Researcher: The binder covers a patch on a Sphingomonas response regulator receiver domain-containing protein, where hydrophobic helix residues sit beside acidic loops. It is a nanobody, numbered sequentially along its chain.

Target: MCHALIIEDDPFIAMHIEDVLRDGGASTVIIAMTEGDAIDAARAERPDFITSDVRLLEGTGPDAVIAIRSMYDTVPVTFITAWPEACHEVARAEVLQKPVRATALLESFKRAVPGC

Starting binder: DVQLVESGGGLVQPGGSLRLSCAASGRSISEFNMGWFRQAPGKEREFIGAIMAISGDIYYALSEKGRFTISRDNSKNTLYLQMNSLRPEDTAVYYCAAVGAKYTKVRGIDYWGQGTLVTVSS

Modelled complex:
């Protein structure tokens, strides 16, 4: 069982990411559109993998990831962003530039959680 | 605020092609991220792909494997879905959708068209 958290405020991009992660072995997926919702979703169920945008309608993806990692040990994270330079404050996270290619995301996911 | 009307559906033989149109009125499609969905009988609505308003980036579901192409023509205020190499499992009602400036719900798609039926049958 692999649980993924997608932090993305555009529903089309979020659905695309979900499609790729399910193809790669994610058994459950939850989408959060704000920093607060992402933290709430992670508190409710520990994610095995996180994808995150940097800028959100409310809050930021990096701030959500920092808060989630304060609740759990290291959770693998891949940022998907038009602004890859903005992710420098989050350690141990892969960064993919938009528009994200499905193969690149799938490979990032499989590297991060090979037992999925 | 914006109204979406799909057209171009119909009966087509396997291997055939169709181009669906989604005509928008009220506001310009350049203000929206727009996408295509389909719903086959007895199945949940399925994401096909989307085009982003500002960047122009296009995303496709993996299941389409290059058979479908999304485009838009801002001068005609119309979104298109070109479907090639059609198969019986592509039979569904096809919907266009748009996301406005604000989301009101998680996975909140603000606007939907009424749908156009595509039937792929020998």
């Amino acid at each position: 069982m692999c649980h993924a958290l997608i932090i993305e405020d555009d529903p089309f991009i979020a659905m695309h990411i979900e499609d790729v992660l399910r193809d790669g072995g994610a058994s459950t997926v939850i989408i959060a559109m704000t920093e607060g919702d992402a933290i709430d979703a992670a508190r409710a169920e520990r994610p095995d993998f996180i994808t995150s945008d940097v800028r959100l309608l409310e809050g930021t993806g990096p701030d959500a990831v920092i808060a989630i990692r304060s609740m759990y040990d290291t959770v693998p994270v891949t940022f998907i962003t038009a602004w890859p330079e903005a992710c420098h404050e989050v350690a141990r996270a892969e960064v993919l530039q938009k528009p994200v290619r499905a193969t690149a995301l799938l490979e990032s996911f499989k590297r991060a959680v090979p037992g999925c | 605020d914006v109204q979406l009307v799909e057209s171009g559906g119909g009966l087509v033989q396997p291997g055939g092609s169709l181009r669906l149109s989604c005509a928008a009125s009220g506001r310009s499609i350049s203000e929206f991220n727009m996408g295509w969905f389909r719903q086959a009988p007895g199945k949940e609505r399925e994401f096909i792909g989307a085009i982003m308003a500002i960047s122009g980036d296009i995303y496709y579901a993996l299941s389409e494997k290059g058979r479908f192409t999304i485009s838009r023509d801002n001068s005609k205020n119309t979104l298109y879905l070109q479907m090639n190499s059609l198969r019986p499992e592509d039979t569904a009602v096809y919907y266009c959708a748009a996301v406005g400036a604000k989301y009101t719900k998680v996975r909140g798609i603000d606007y939907w068209g009424q749908g156009t039926l595509v039937t792929v049958s020998s």

Modeller: Its framework and all three CDR loops gather around target Phe12. Every structure and outcome here is computed, and none is measured.

Researcher: What does K105G+V106P do in CDR3?

Modeller: Neither original residue holds a steady target contact. The mutant is a better predicted binder, and both changes carry forward. The new residues make no lasting contact either, so contacts don't explain the gain; perhaps the loop's shape does.

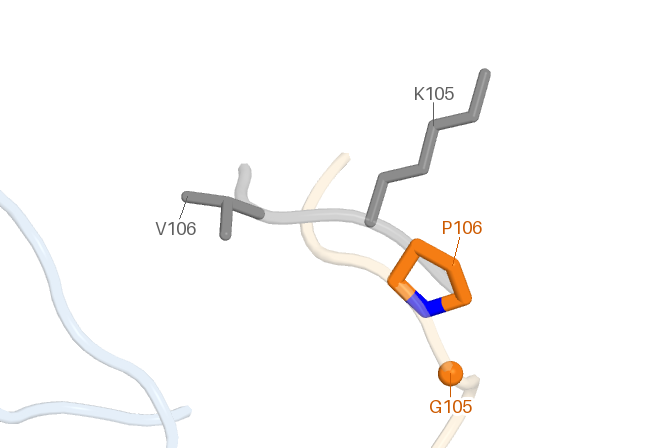
K105G+V106P, with old side chains gray and new ones orange; target residues, blue in close-ups, are too distant to appear. Only one of the repeated predictions is pictured each time, with dashes for its possible hydrogen bonds; the text follows the consensus of the predictions, so the two can differ.

Researcher: And N33D+D57N?

Modeller: Asn33 in CDR1 hydrogen-bonds to target Asp10 and touches Phe12, while Asp57 in CDR2 rests against target Pro99. This is a far poorer predicted binder, with no reliable placement on the target. Aspartate beside Asp10 may be repelled, though either change could be responsible.

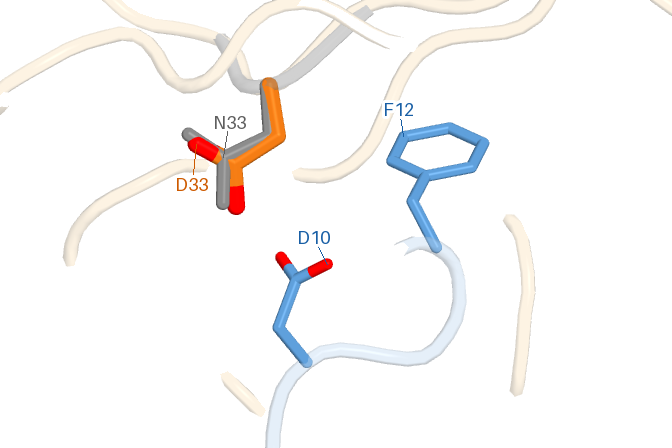
N33D, overlaid on the earlier pose, with target Asp10 and Phe12.

Researcher: What about M34W+M52H?

Modeller: Met34 in CDR1 grazes target Phe12, and Met52 in CDR2 lies against target Asp10, Phe12 and Ile13. The pair makes a much poorer predicted binder whose position is uncertain. Tryptophan's bulk or histidine's polarity may disturb this largely hydrophobic contact.

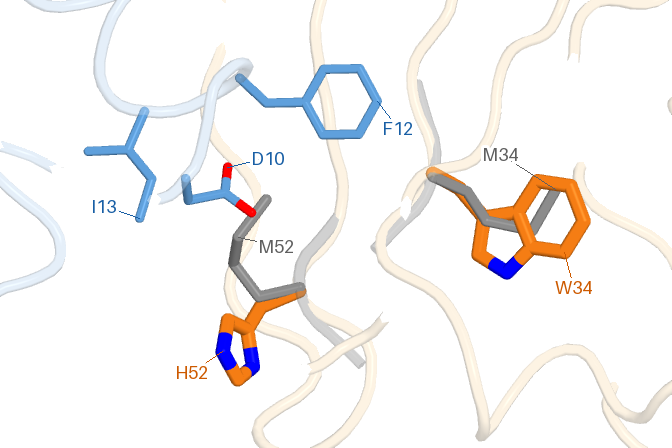
M34W+M52H, overlaid on the earlier pose, with target Asp10, Phe12 and Ile13.

Researcher: How does N33F+Y103A fare?

Modeller: Binder Asn33 bonds to target Asp10, and Tyr103 in CDR3 leans on target Leu57. The result is a far poorer predicted binder, without a dependable pose. Phenylalanine cannot supply that hydrogen bond and alanine has little reach, so both may contribute.

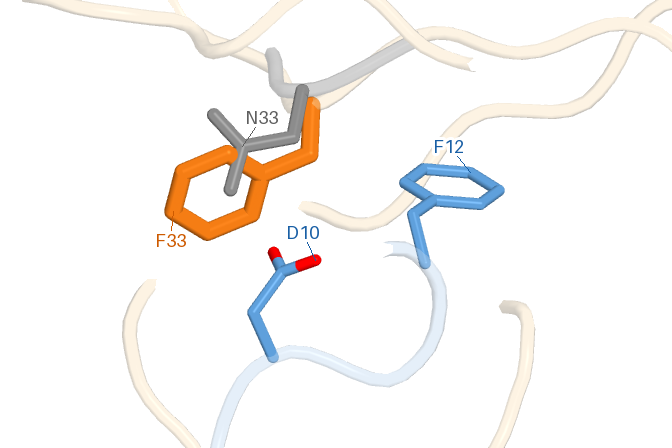
N33F, overlaid on the earlier pose, with target Asp10 and Phe12.

Researcher: And Y103R?

Modeller: Replacing that tyrosine beside target Leu57 gives a better predicted binder, now the best design so far. Arg103 forms a salt bridge with target Asp9 and a hydrogen bond to the backbone of target Arg55. Its positive charge probably suits the acidic loop.

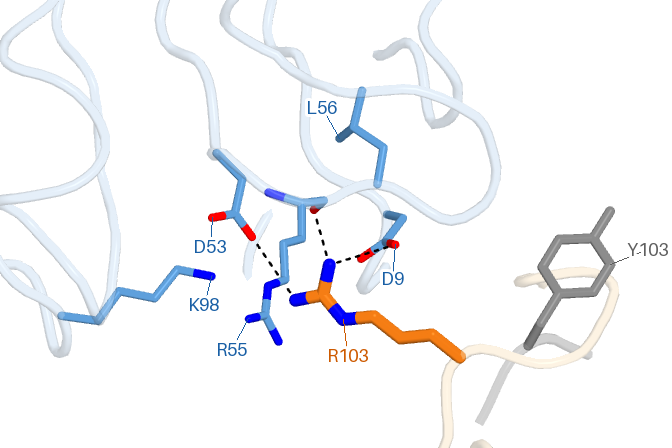
Y103R with target residues including Asp9, Asp53 and Arg55.

Researcher: What happens with Y59N+R103G?

Modeller: Tyr59 in CDR2 spans target Ile13, His16 and Pro99, while binder Arg103 pairs with target Asp9. This mutant is a much poorer predicted binder and cannot be placed confidently. Losing the ring, the charge or both could explain it.

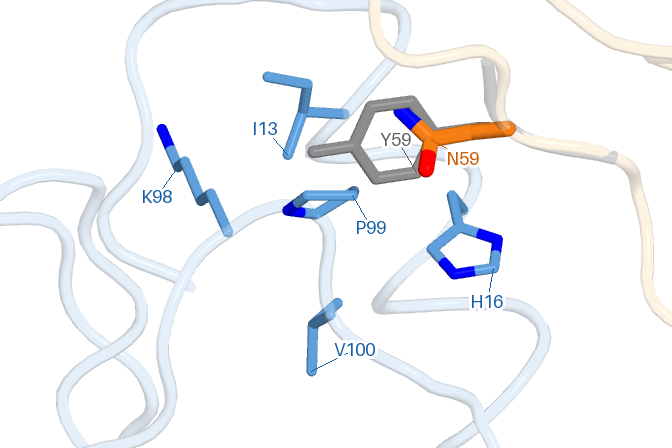
Y59N, overlaid on the earlier pose, near target Ile13, His16 and Pro99.

Researcher: And M52L+R107K?

Modeller: Binder Met52 touches target Phe12 and Ile13. Arg107 in CDR3 bonds to target Asp9's backbone and forms a salt bridge with Asp10. The mutant is a far poorer predicted binder. Leucine keeps only target Ile13, lysine meets target Met33 instead of the aspartates, and binder Phe47 loses target Phe12. Similar chemistry apparently cannot replace shape at one or both positions.

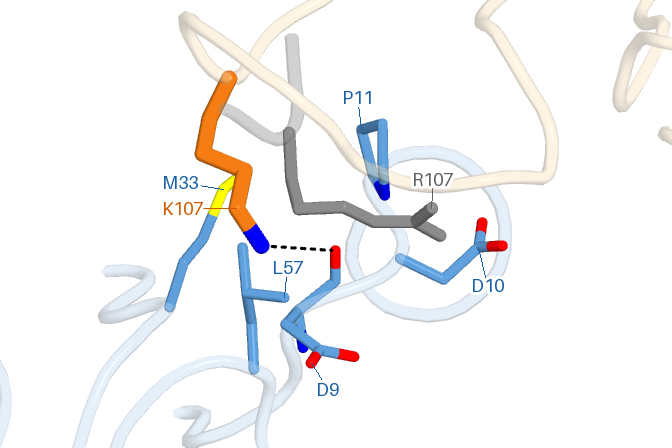
R107K near target Asp9, Asp10 and Met33.

Researcher: What of Y59R+R103K?

Modeller: Binder Tyr59 covers target Ile13, His16 and Pro99, and binder Arg103 engages target Asp9 and Arg55. Changing both yields a much poorer predicted binder with no trustworthy pose. Lysine preserves the charge, which points tentatively to the lost ring or to lysine's different geometry.

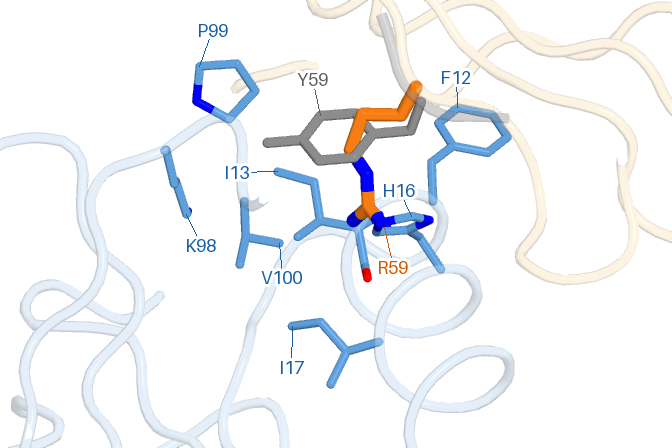
Y59R, overlaid on the earlier pose, near target Ile13, His16 and Lys98.

Researcher: How about G100P+G105K?

Modeller: In CDR3, Gly100 has no steady contact and Gly105 brushes target Leu57. This is a better predicted binder, and both changes stay. Pro100 makes no lasting contact, and the restored Lys105 only skims target Leu57 and Glu58. However, binder Arg103 gains a salt bridge with target Asp10, and binder Pro106 reaches target Met33, suggesting a better-seated loop.

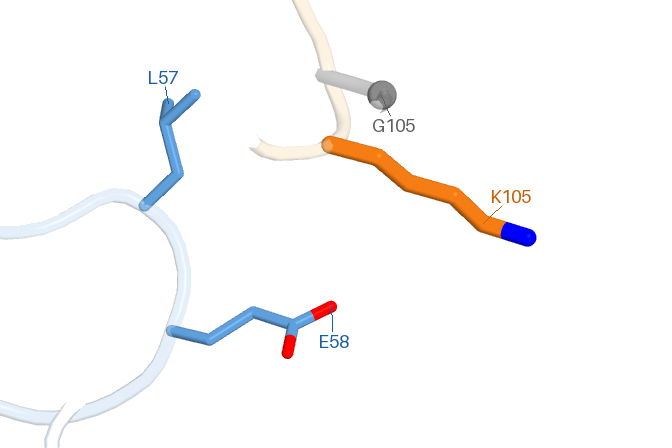
G105K with target Leu57 and Glu58.

Researcher: And G108N?

Modeller: Gly108 in CDR3 lightly touches target Pro11 and Met33. The mutant is about as good a predicted binder, so glycine stays. Asparagine makes the same faint contacts, apparently adding little.

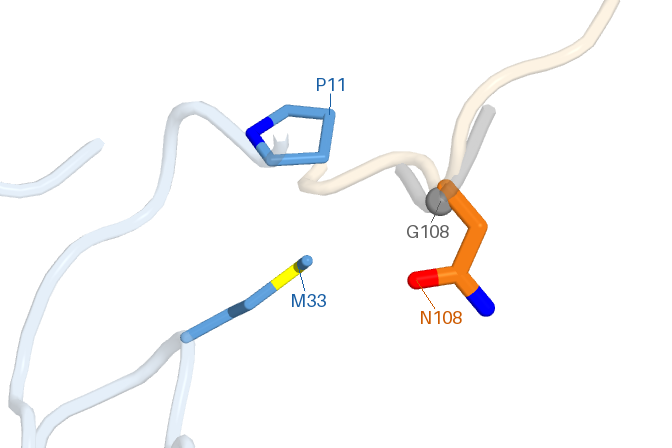
G108N with target Pro11 and Met33.

Researcher: What does Y59R do alone?

Modeller: It replaces the ring lying across target Ile13, His16 and Pro99. That suffices to make a far poorer predicted binder, with no reliable pose. Arginine probably fits this partly hydrophobic surface less well than tyrosine.

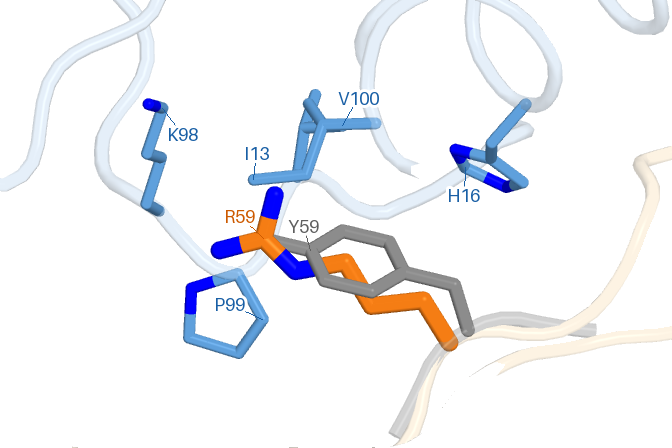
Y59R, overlaid on the earlier pose, near target Ile13, His16 and Pro99.

Researcher: And G108Y+I109L?

Modeller: Binder Gly108 grazes target Pro11 and Met33, while its neighbor Ile109 sits against target Pro11, Phe12 and Met15. The mutant is a poorer predicted binder. Tyrosine settles on Met33 and leucine keeps isoleucine's partners, but binder Ala97 loses target Phe12. Either change might shift the central packing.

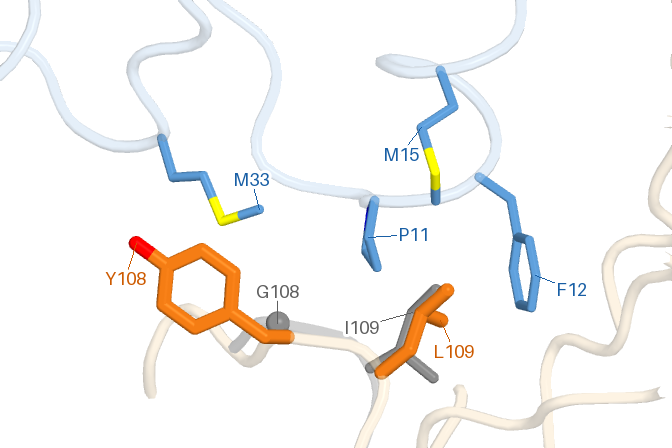
G108Y+I109L with target Pro11, Phe12, Met15 and Met33.

Researcher: How does Y59H compare?

Modeller: Tyrosine reaches target Ile13, His16 and Pro99. With histidine, the design is a much poorer predicted binder. Only the His16 contact survives, suggesting that the smaller, more polar ring cannot span the patch.

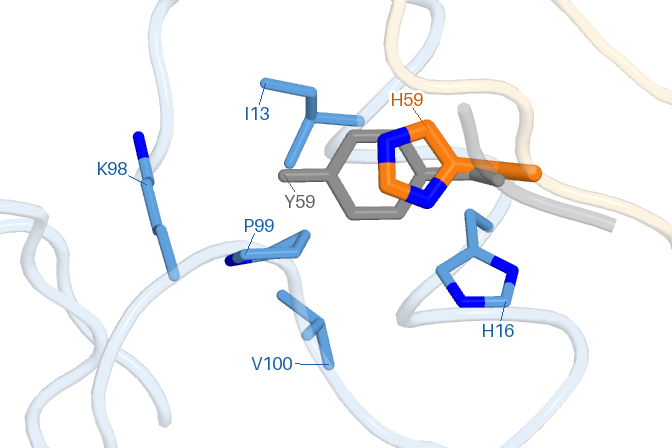
Y59H near target Ile13, His16 and Pro99.

Researcher: What about V99Y+R103D?

Modeller: Val99 in CDR3 touches target Pro11 and Phe12, and binder Arg103 now holds target Asp10 and Asp9's backbone. A far poorer predicted binder results. Tyrosine adds contact with Asp10, but aspartate merely brushes target Leu57. Binder Asn33 loses its hydrogen bond, and binder Ala97 and Ile109 each lose some packing. Charge repulsion and crowding are both plausible.

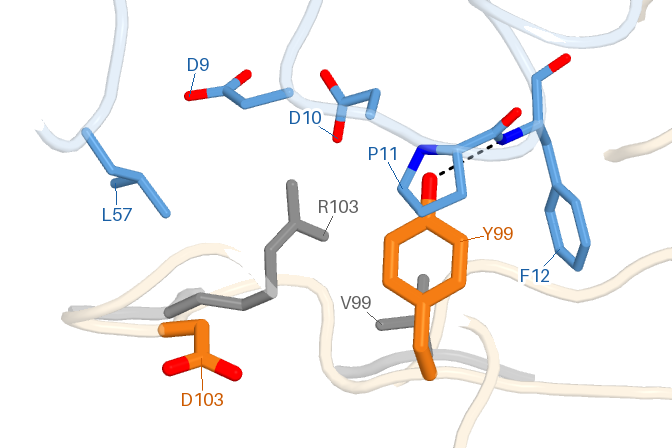
V99Y+R103D near target Asp9, Asp10, Pro11 and Phe12.

Researcher: And A50L+Y59R?

Modeller: Ala50 in CDR2 meets target Phe12, and binder Tyr59 covers target Ile13, His16 and Pro99. This is a much poorer predicted binder, with uncertain placement. Leucine does not rescue Y59R, and its own effect cannot be separated.

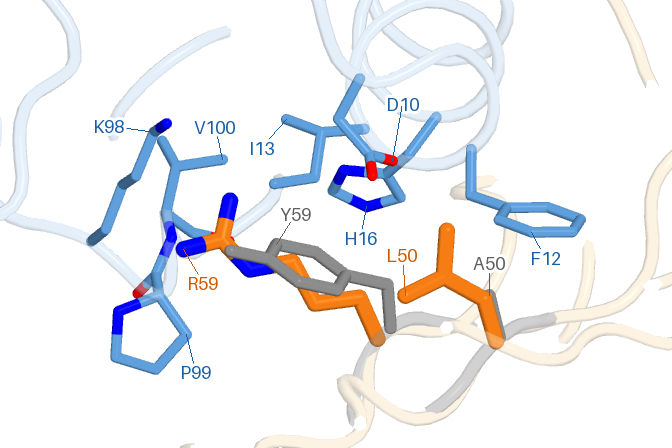
A50L+Y59R, overlaid on the earlier pose, near target Phe12, Ile13 and His16.

Researcher: What does K105S do?

Modeller: Binder Lys105 skims target Leu57 and Glu58. Predicted binding is essentially unchanged, and lysine stays. Serine skims the same residues, so the charge here seems dispensable.

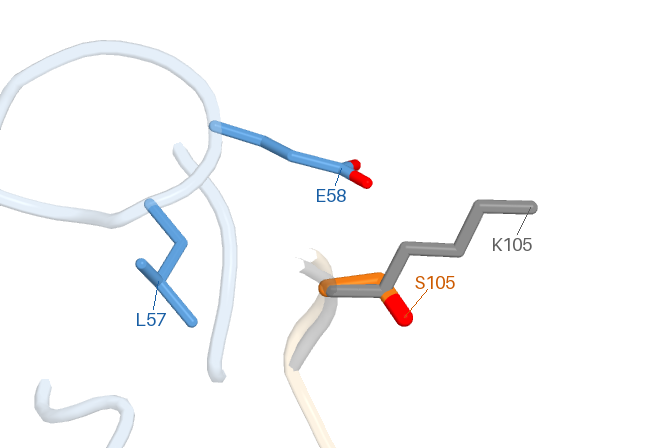
K105S with target Leu57 and Glu58.

Researcher: And Y59W?

Modeller: Exchanging the tyrosine over target Ile13, His16 and Pro99 produces a far poorer predicted binder. Tryptophan keeps Ile13 and His16 but misses Pro99, while binder Arg103 picks up target Leu57. The site seems to need tyrosine's particular shape or hydroxyl.

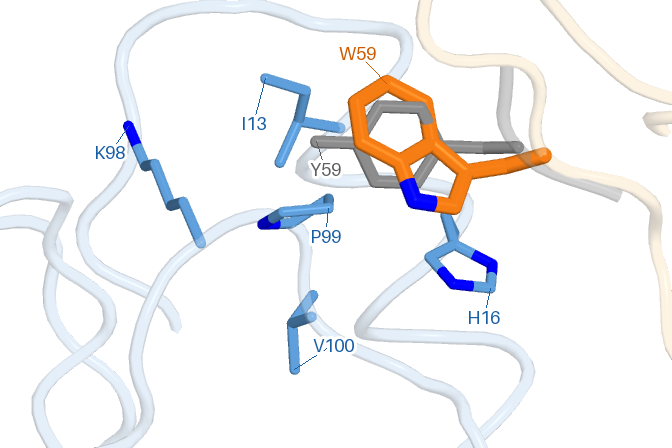
Y59W near target Ile13, His16 and Pro99.

Researcher: How about A101E+R103G?

Modeller: In CDR3, Ala101 has no steady contact, while Arg103 engages target Asp9 and Asp10. The mutant is a much poorer predicted binder. Glutamate finds no stable partner, glycine only grazes target Leu57, and binder Pro106 loses target Thr34 and Glu58. The missing salt bridge probably matters, though the added negative charge may too.

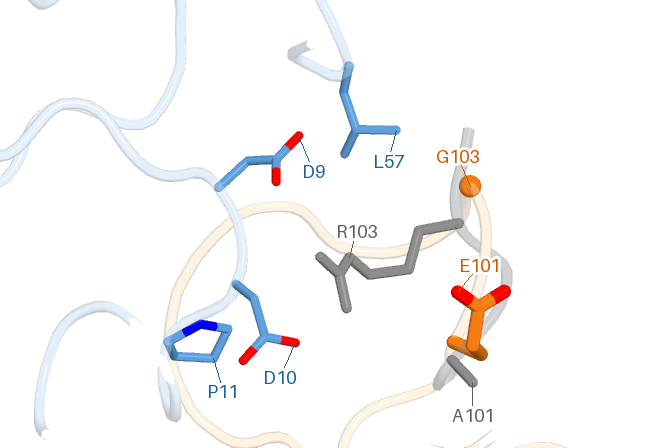
A101E+R103G near target Asp9, Asp10 and Leu57.

Researcher: Which design ranks highest overall?

Modeller: The one carrying G100P+Y103R+V106P, with position 105 back at lysine. It is a far better predicted binder than the start, with a confidently modelled interface.

Its sequence: DVQLVESGGGLVQPGGSLRLSCAASGRSISEFNMGWFRQAPGKEREFIGAIMAISGDIYYALSEKGRFTISRDNSKNTLYLQMNSLRPEDTAVYYCAAVPAKRTKPRGIDYWGQGTLVTVSS

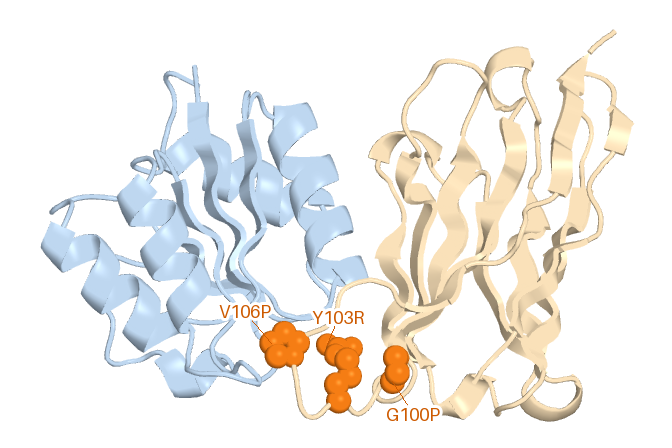
The whole final complex, target pale blue and binder pale orange, with the side chains of G100P+Y103R+V106P as orange spheres.

Researcher: What does this target want from a binder?

Modeller: The predictions favor a hydrophobic cradle around target Pro11, Phe12, Ile13 and Met15, built from binder Phe37, Phe47, Ala50, Met52, Ala97, Val99 and Ile109. Alongside it, binder Leu62 meets target Asp19, Val20 and Asp23. Binder position 59 calls for tyrosine across target Ile13, His16 and Pro99; arginine, histidine and tryptophan each fare far worse.

At target Asp9 and Asp10, they favor arginine at binder position 103, with binder Asn33 supplying a hydrogen bond. Prolines at binder positions 100 and 106 may help shape CDR3, though neither is tested alone, while 105 tolerates serine and 108 asparagine. On the weaker evidence of paired changes, the predictions favor keeping binder Met52 and Arg107, and avoiding negative charge near the target's aspartates or extra bulk around its Phe12.